Biochemist: The target is a type IV restriction endonuclease Mrr domain-containing protein from a Candidatus Bathyarchaeota archaeon, possibly just one domain of it.

Its sequence is: MVFCRKTIKCNESKILFLGSADLRADFLRKSVQRYFRSQGCETFFPKGGIHVGNGMIDGEVYDRGFKMAVELKSDNDDILRGLGQLLEALAHGYDEALLVTSSVRAERLDIKVFEASGIGLASVNSKGELRLIVEPKIVKF

The starting design, an 80-residue minibinder, is: MSRRERVDEALAELLELYEAYAAGASPEELPPPLRNVPLDPDRFGQSSDEYRGMYEFLKSKGVSPDDIDEALDELYDRFN

Folding the sequences together gives this model.
């Protein structure tokens, strides 16, 4: 099966795949959904996001009555703003929160803010494999 | 029925329900996932509540989660 030949002019079209923020964000979203579905969770990541309080998050994961807010951050995104959005979700009915980014970026993050806040951290590698680096904790406000 | 045919049939039914809603169908004429949802026939998935209603409807038709995600993403991109 010739994969994606119409979107790639297979001679010199590598640039068409590089630099697409939507493709990288979509990759993270699908990787996260695949992982949590394989763990028996339900996932919900609408393209337009989920409004919560005064902010927005990228999606949520349900597991046996627990609801986890999820924020996806590509390599160019502001991590601190993502944490703020997740804190907003925790204040408005979410039990847990998880920030997901690339393996490369995750290796450069100081995990103290995640450990201190109870917000989890996960990475996704180039193969789409998710690894929990800091487990999310149930946060009560 | 093939996996793709199941998705296409469920989507066709979903769109027919949107047409009925636009034509003034009462809430009782809609299946439960869509009854109390702010449907927008001109733009699909404008709110997370609408997106969830569409998701639950397609799930009720036996469409797998991965196929639902793909179908709804394509609809969102087409109309938004």
């Amino acid at each position: 099966m010739v994969f994606c030949r119409k979107t790639i002019k297979c001679n010199e079209s590598k640039i068409l795949f590089l630099g697409s923020a939507d493709l990288r964000a979509d990759f993270l979203r699908k990787s996260v959904q695949r992982y949590f579905r394989s763990q028996g969770c339900e996932t919900f990541f609408p393209k337009g996001g989920i409004h919560v309080g005064n902010g927005m998050i990228d999606g949520e994961v349900y597991d046996r009555g627990f609801k986890m807010a999820v924020e996806l951050k590509s390599d160019n995104d502001d991590i601190l703003r993502g944490l703020g959005q997740l804190l907003e979700a925790l204040a408005h009915g979410y039990d847990e929160a998880l920030l997901v980014t690339s393996s490369v970026r995750a290796e450069r993050l100081d995990i103290k803010v995640f450990e201190a806040s109870g917000i989890g951290l996960a990475s996704v590698n180039s193969k789409g494999e998710l690894r929990l680096i800091v487990e999310p904790k149930i946060v009560k406000f | 029925m093939s996996r793709r045919e199941r998705v296409d049939e469920a989507l066709a039914e979903l769109l027919e329900l949107y047409e009925a809603y636009a034509a003034g169908a009462s809430p009782e004429e809609l299946p439960p996932p869509l009854r109390n949802v702010p449907l927008d026939p001109d733009r699909f998935g404008q709110s997370s509540d609408e997106y969830r209603g569409m998701y639950e409807f397609l799930k009720s038709k036996g469409v797998s989660p991965d196929d639902i995600d793909e179908a709804l993403d394509e609809l969102y991109d087409r109309f938004n």

What is the site like?

Structural biologist: It spans target strands carrying Glu42, Phe44, Ile50, His51, Glu60, Tyr62 and Lys67, a loop from Pro46 to Gly49, and a helix bearing Arg37. All structures and outcomes here are computed, with no experimental confirmation. Each step mutates the template, meaning the best binder so far.

Biochemist: What outcome would you anticipate from Tyr76His?

Structural biologist: A predicted decline. Tyr76, on the binder's third helix, rests against target Lys47 and Gly48. Histidine offers a smaller, more polar ring, but the variant cannot be placed reliably, so the cause is uncertain.

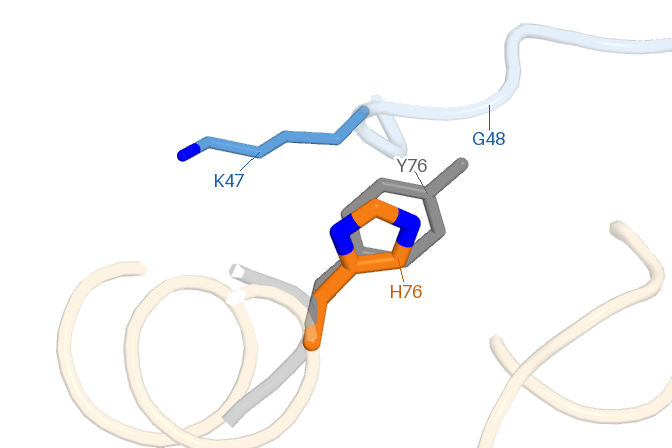
Tyr76His beside target Lys47 and Gly48, with the old side chain gray, the new one orange and target residues blue. In every panel, a dashed line is a polar contact in that particular model; some don't hold up in repeat predictions, and the text doesn't count them.

Biochemist: Would Arg52Asp be a gain or a loss?

Structural biologist: A large predicted loss. From the binder's second helix, Arg52 lies against target Phe44, forms a salt bridge with Glu60 and hydrogen-bonds to Tyr62. Aspartate probably lacks the reach and brings the wrong charge toward Glu60.

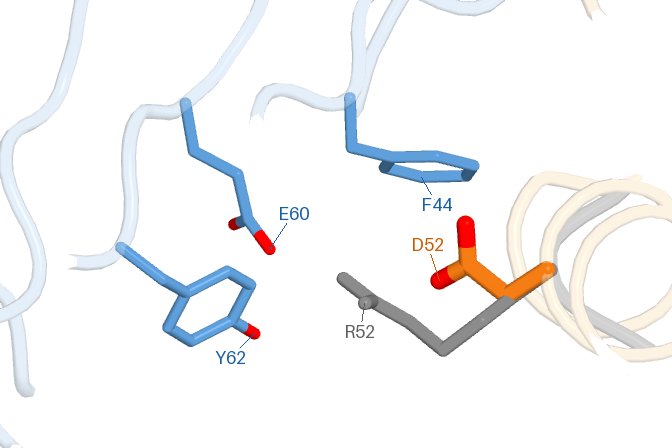
Arg52Asp overlaid on the template's pose, with target Phe44, Glu60 and Tyr62.

Biochemist: Is Leu30Phe + Asp77Glu worth synthesizing for tighter binding?

Structural biologist: No, it is predicted to bind worse. Binder Leu30 sits in a loop with no lasting target contact, while Asp77, on the third helix, pairs with target Lys47. The longer glutamate may fit that bridge poorly, though either mutation could be responsible.

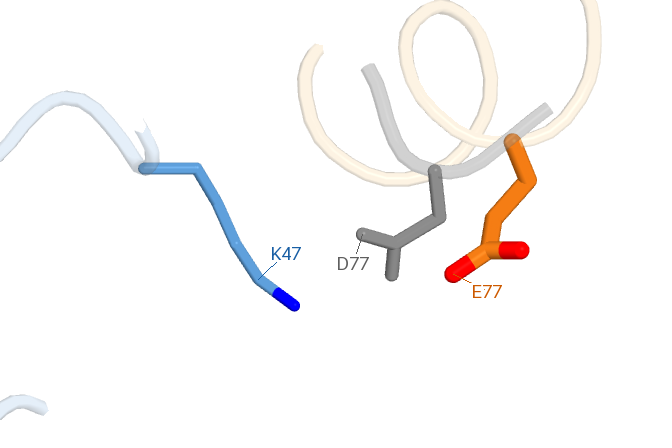
Asp77Glu overlaid on the template's pose, with target Lys47.

Biochemist: What would you expect from Arg52Tyr + Lys59Tyr?

Structural biologist: A steep predicted decline, with no dependable bound arrangement. These second-helix residues form salt bridges with target Glu60 and Glu42, respectively. Neutral tyrosines can replace neither bridge, which suggests this acidic patch favors positive partners.

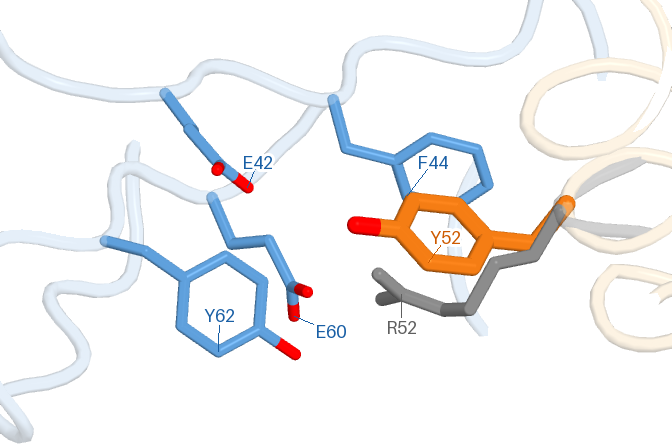
Arg52Tyr overlaid on the template's pose, with target Glu42, Phe44, Glu60 and Tyr62.

Biochemist: Is Tyr51Ile a gain or a loss?

Structural biologist: A predicted gain, and it enters the template. Both side chains reach from the second helix to target Phe44 and Pro46, but the binder settles differently with isoleucine. A compact hydrophobic group plausibly suits that nonpolar surface better than a long phenol.

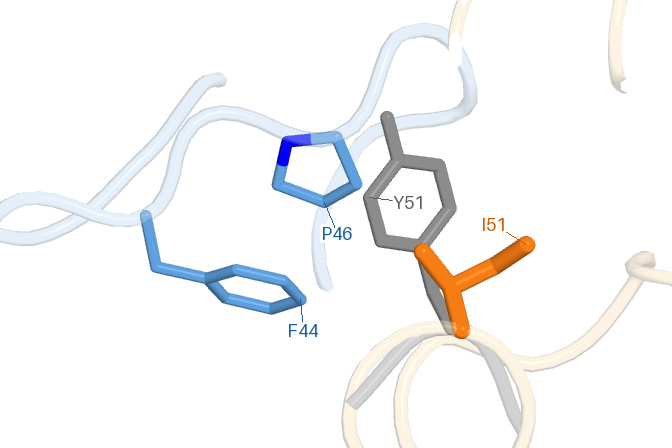
Tyr51Ile with target Phe44 and Pro46, the old binder overlaid on the new pose.

Biochemist: Would Glu19Met + Pro41Lys be worth making?

Structural biologist: No, predicted binding is much worse. Neither Glu19, in the binder's first helix, nor Pro41, in a loop, consistently touches the target, so contacts don't explain this.

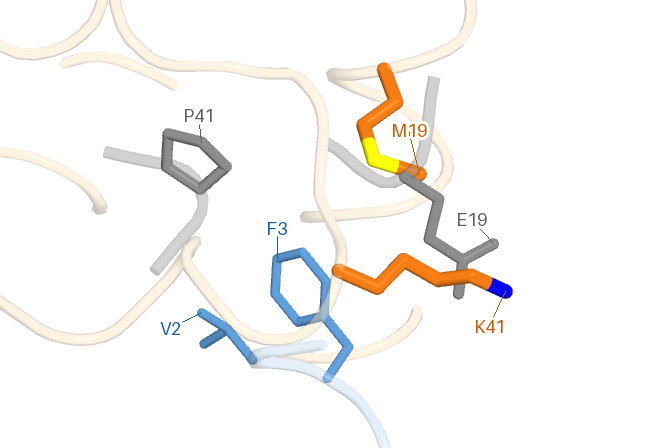
Glu19Met + Pro41Lys overlaid on the template's pose, with target Val2 and Phe3.

Biochemist: What do you anticipate for Asp73Lys + Asp77Lys?

Structural biologist: A large predicted decline. Both third-helix aspartates lie against target Lys47. Asp77 forms a salt bridge with it, and Asp73 forms one with target Arg29. Reversing the charges could relieve Asp73's repulsion from target Asp26, but it probably costs more by setting lysines against two basic residues.

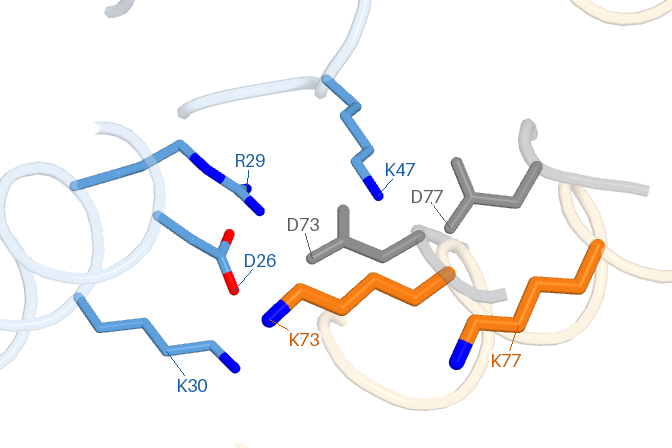
Asp73Lys + Asp77Lys overlaid on the template's pose, with target Asp26, Arg29, Lys30 and Lys47.

Biochemist: Would Phe44Met + Tyr76His be a gain or a loss?

Structural biologist: A predicted gain, so both are carried forward. The binder's own position 44, in a loop, makes no regular target contact before or after. The binder shifts, and His76 touches target Lys47 but not Gly48. Tyr76His alone is unfavorable in the starting design, so Met44, Ile51 or both may change its effect, or Met44 may outweigh it.

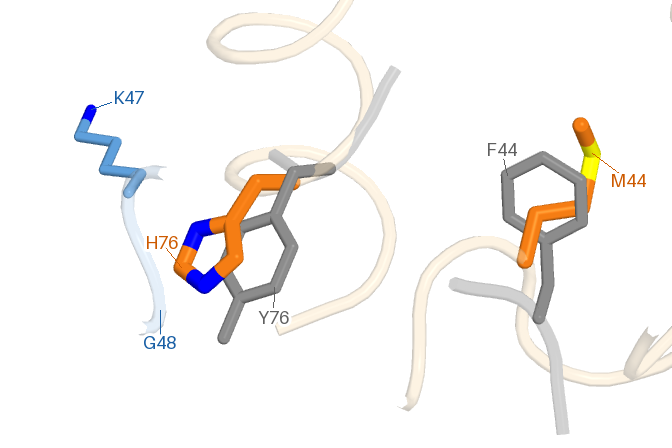
Phe44Met + Tyr76His with target Lys47 and Gly48, the old binder overlaid on the new pose.

Biochemist: Is the reversion Ile51Tyr worth synthesizing?

Structural biologist: No, it is expected to bind far worse. Tyrosine still meets target Phe44 and Pro46, but the binder moves and its Asp77 no longer nestles against target Lys47. Isoleucine now beats tyrosine in two backgrounds, perhaps because the ring's bulk changes how the whole binder sits.

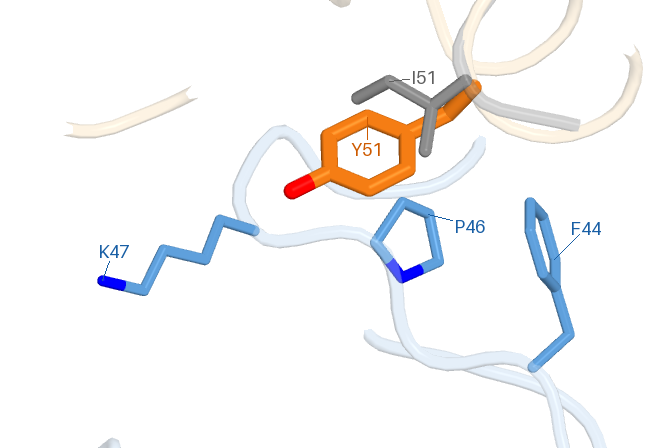
Ile51Tyr with target Phe44, Pro46 and Lys47, the old binder overlaid on the new pose.

Biochemist: What outcome would Ala12Tyr + Glu70Leu have?

Structural biologist: A sharp predicted decline. Binder Ala12 and Glu70, on the first and third helices, have no stable target partners, so the contacts offer no explanation.

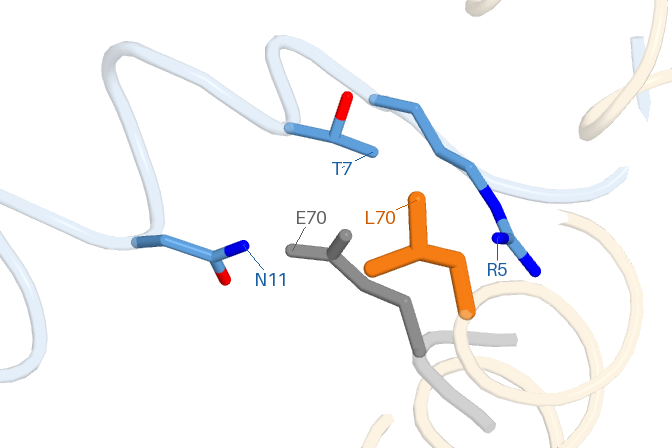
Glu70Leu overlaid on the template's pose, with target Arg5, Thr7 and Asn11.

Biochemist: Is Tyr55His a gain or a loss?

Structural biologist: Neither one, by prediction, and the template stays. Either ring at this second-helix position leans on target Phe44, which may explain the tolerance. The binder also repositions, bringing its Glu56 near the similarly charged target Glu42.

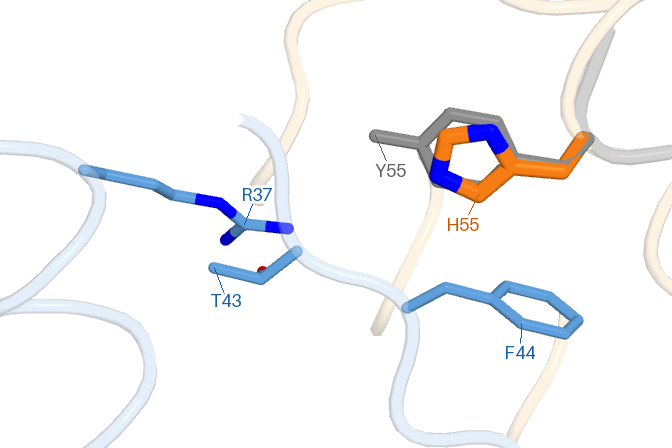
Tyr55His with target Arg37, Thr43 and Phe44.

Biochemist: Is Tyr55His + Ile68Ala worth making?

Structural biologist: Yes, likely: predicted binding improves, and the pair joins the template. His55 keeps the contact with target Phe44, while position 68, on the third helix, has no steady target partner either way. Since Tyr55His alone changes little, Ile68Ala appears to make the difference, at least alongside histidine, perhaps by letting the helices resettle.

In the shifted pose, binder Gln46 makes a backbone-to-backbone hydrogen bond with target His51. Binder Ser48 leaves target Ile50 and hydrogen-bonds to Glu60, while binder Ile51 picks up Ile50. Binder Asp73 loses both its bridge to target Arg29 and its proximity to Asp26.

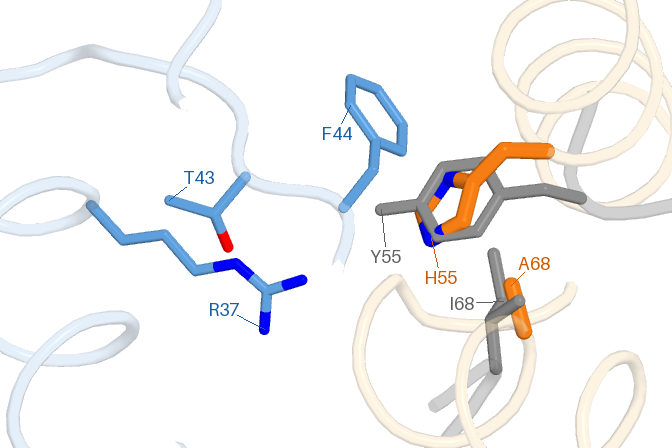
Tyr55His + Ile68Ala with target Arg37, Thr43 and Phe44.

Biochemist: What would you anticipate from His55Glu + Asp66Glu?

Structural biologist: A large predicted decline. The first mutation swaps a ring for a charge beside target Phe44. The second lengthens a third-helix side chain that pairs with target Arg37. Either could hurt, and their effects cannot be separated.

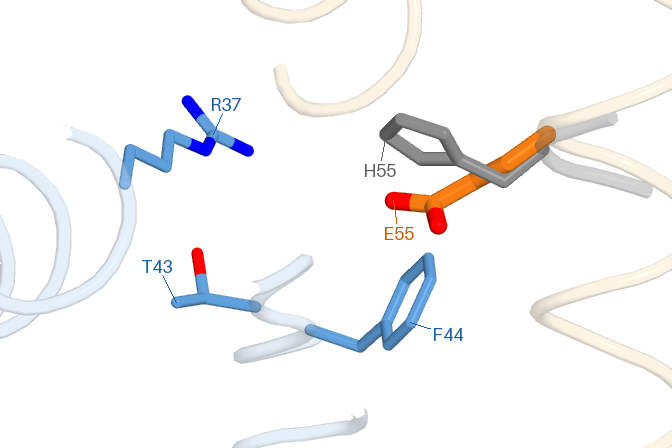
His55Glu overlaid on the template's pose, with target Arg37, Thr43 and Phe44.

Biochemist: Would Ser48Lys + Ile51Trp be a gain or a loss?

Structural biologist: A heavy predicted loss. Ser48, on the second helix, hydrogen-bonds to target Glu60 and Lys67, and binder Ile51 fits against target Phe44 and Ile50. Lysine might repel Lys67, and both replacements may crowd the site, though there is no trustworthy pose to confirm that.

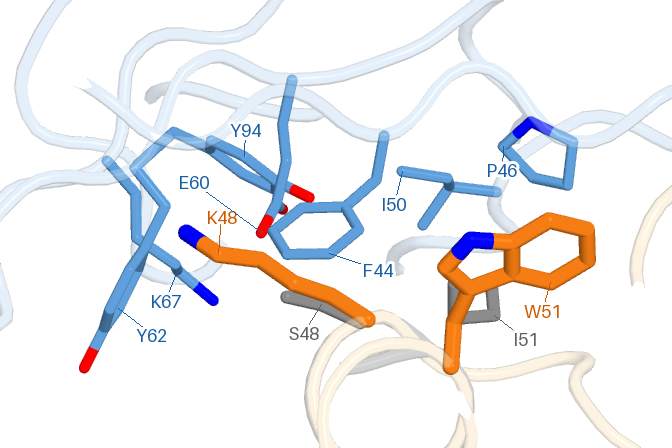
Ser48Lys + Ile51Trp overlaid on the template's pose, with target residues including Phe44, Ile50, Glu60 and Lys67.

Biochemist: Is Ser48Val + Ile51Trp worth synthesizing?

Structural biologist: No, it too is predicted to bind far worse. Valine is uncharged, so repulsion cannot explain both results. Tryptophan's bulk is a shared suspect, but both variants also remove the serine hydroxyl that can bond to target Glu60 and Lys67.

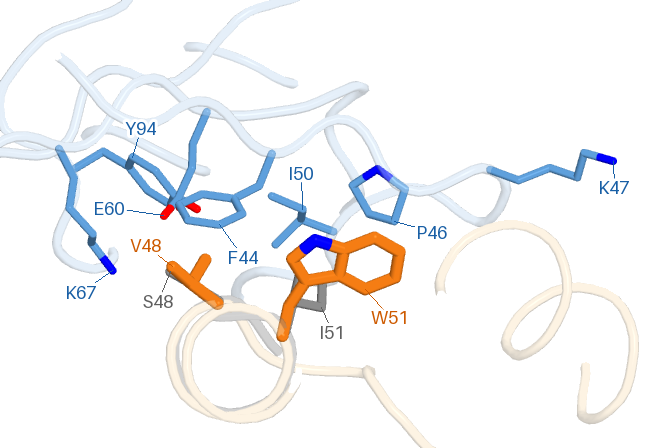
Ser48Val + Ile51Trp overlaid on the template's pose, with target residues including Phe44, Pro46, Ile50 and Glu60.

Biochemist: What do you expect from Glu56Gln?

Structural biologist: A predicted improvement, and it becomes the template. Glu56, on the binder's second helix, sits close to target Glu42, acid facing acid. Glutamine is similar in size but neutral, and it hydrogen-bonds to Glu42, apparently turning repulsion into attraction.

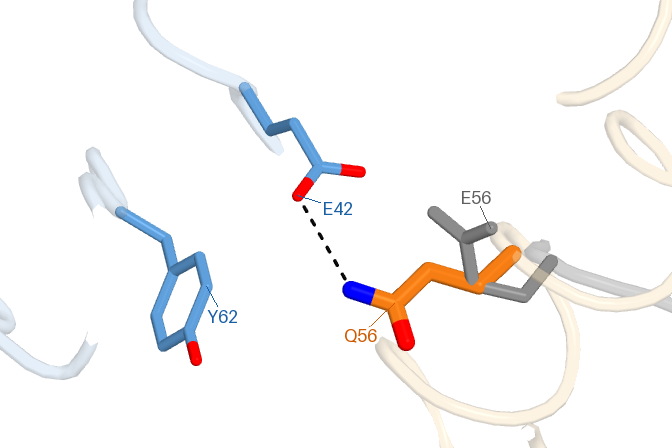
Glu56Gln with target Glu42 and Tyr62.

Biochemist: Which design is best overall?

Structural biologist: The one carrying Phe44Met + Tyr51Ile + Tyr55His + Glu56Gln + Ile68Ala + Tyr76His. It is predicted to bind far better than the start, with a confidently modelled interface.

Its sequence is: MSRRERVDEALAELLELYEAYAAGASPEELPPPLRNVPLDPDRMGQSSDEIRGMHQFLKSKGVSPDDADEALDELHDRFN

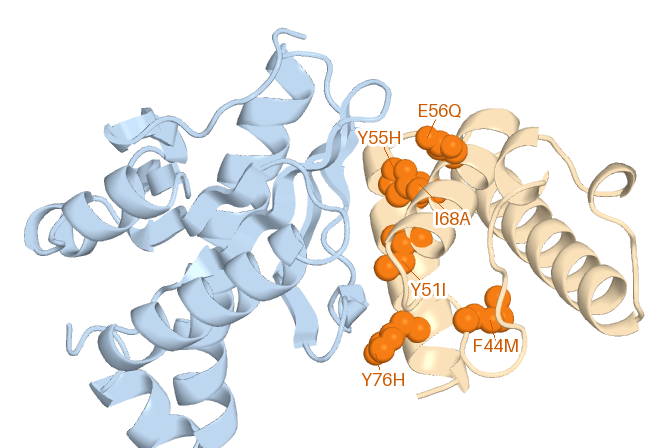
The whole final complex, with the target pale blue, the binder pale orange and side chains that differ from the start as orange spheres.

Biochemist: So what does this target want from a binder?

Structural biologist: On the binder's second helix, the predictions favor a compact hydrophobic residue at 51 against target Phe44, Pro46 and Ile50, and a ring at 55 against target Phe44. Around these they favor polar partners: binder Ser48 for target Glu60 and Lys67, Arg52 for target Glu60, and neutral Gln56 with positive Lys59 for target Glu42. In a nearby loop, binder Gln46 pairs backbones with target His51.

On the third helix, they favor acids facing bases: Asp66 and Asp69 at target Arg37, and Asp73 and Asp77 at target Lys47, with binder His76 against that same loop. A small residue at 68 seems to help indirectly.

They disfavor an acid at 52 or 56 and tyrosine at 51. Less certainly, since these come in pairs, they disfavor tryptophan at 51, replacing Ser48, an acid at 55, and lengthening the third-helix aspartates or reversing their charge. Even positions without target contacts need care, because mutations there can sharply lower predicted binding.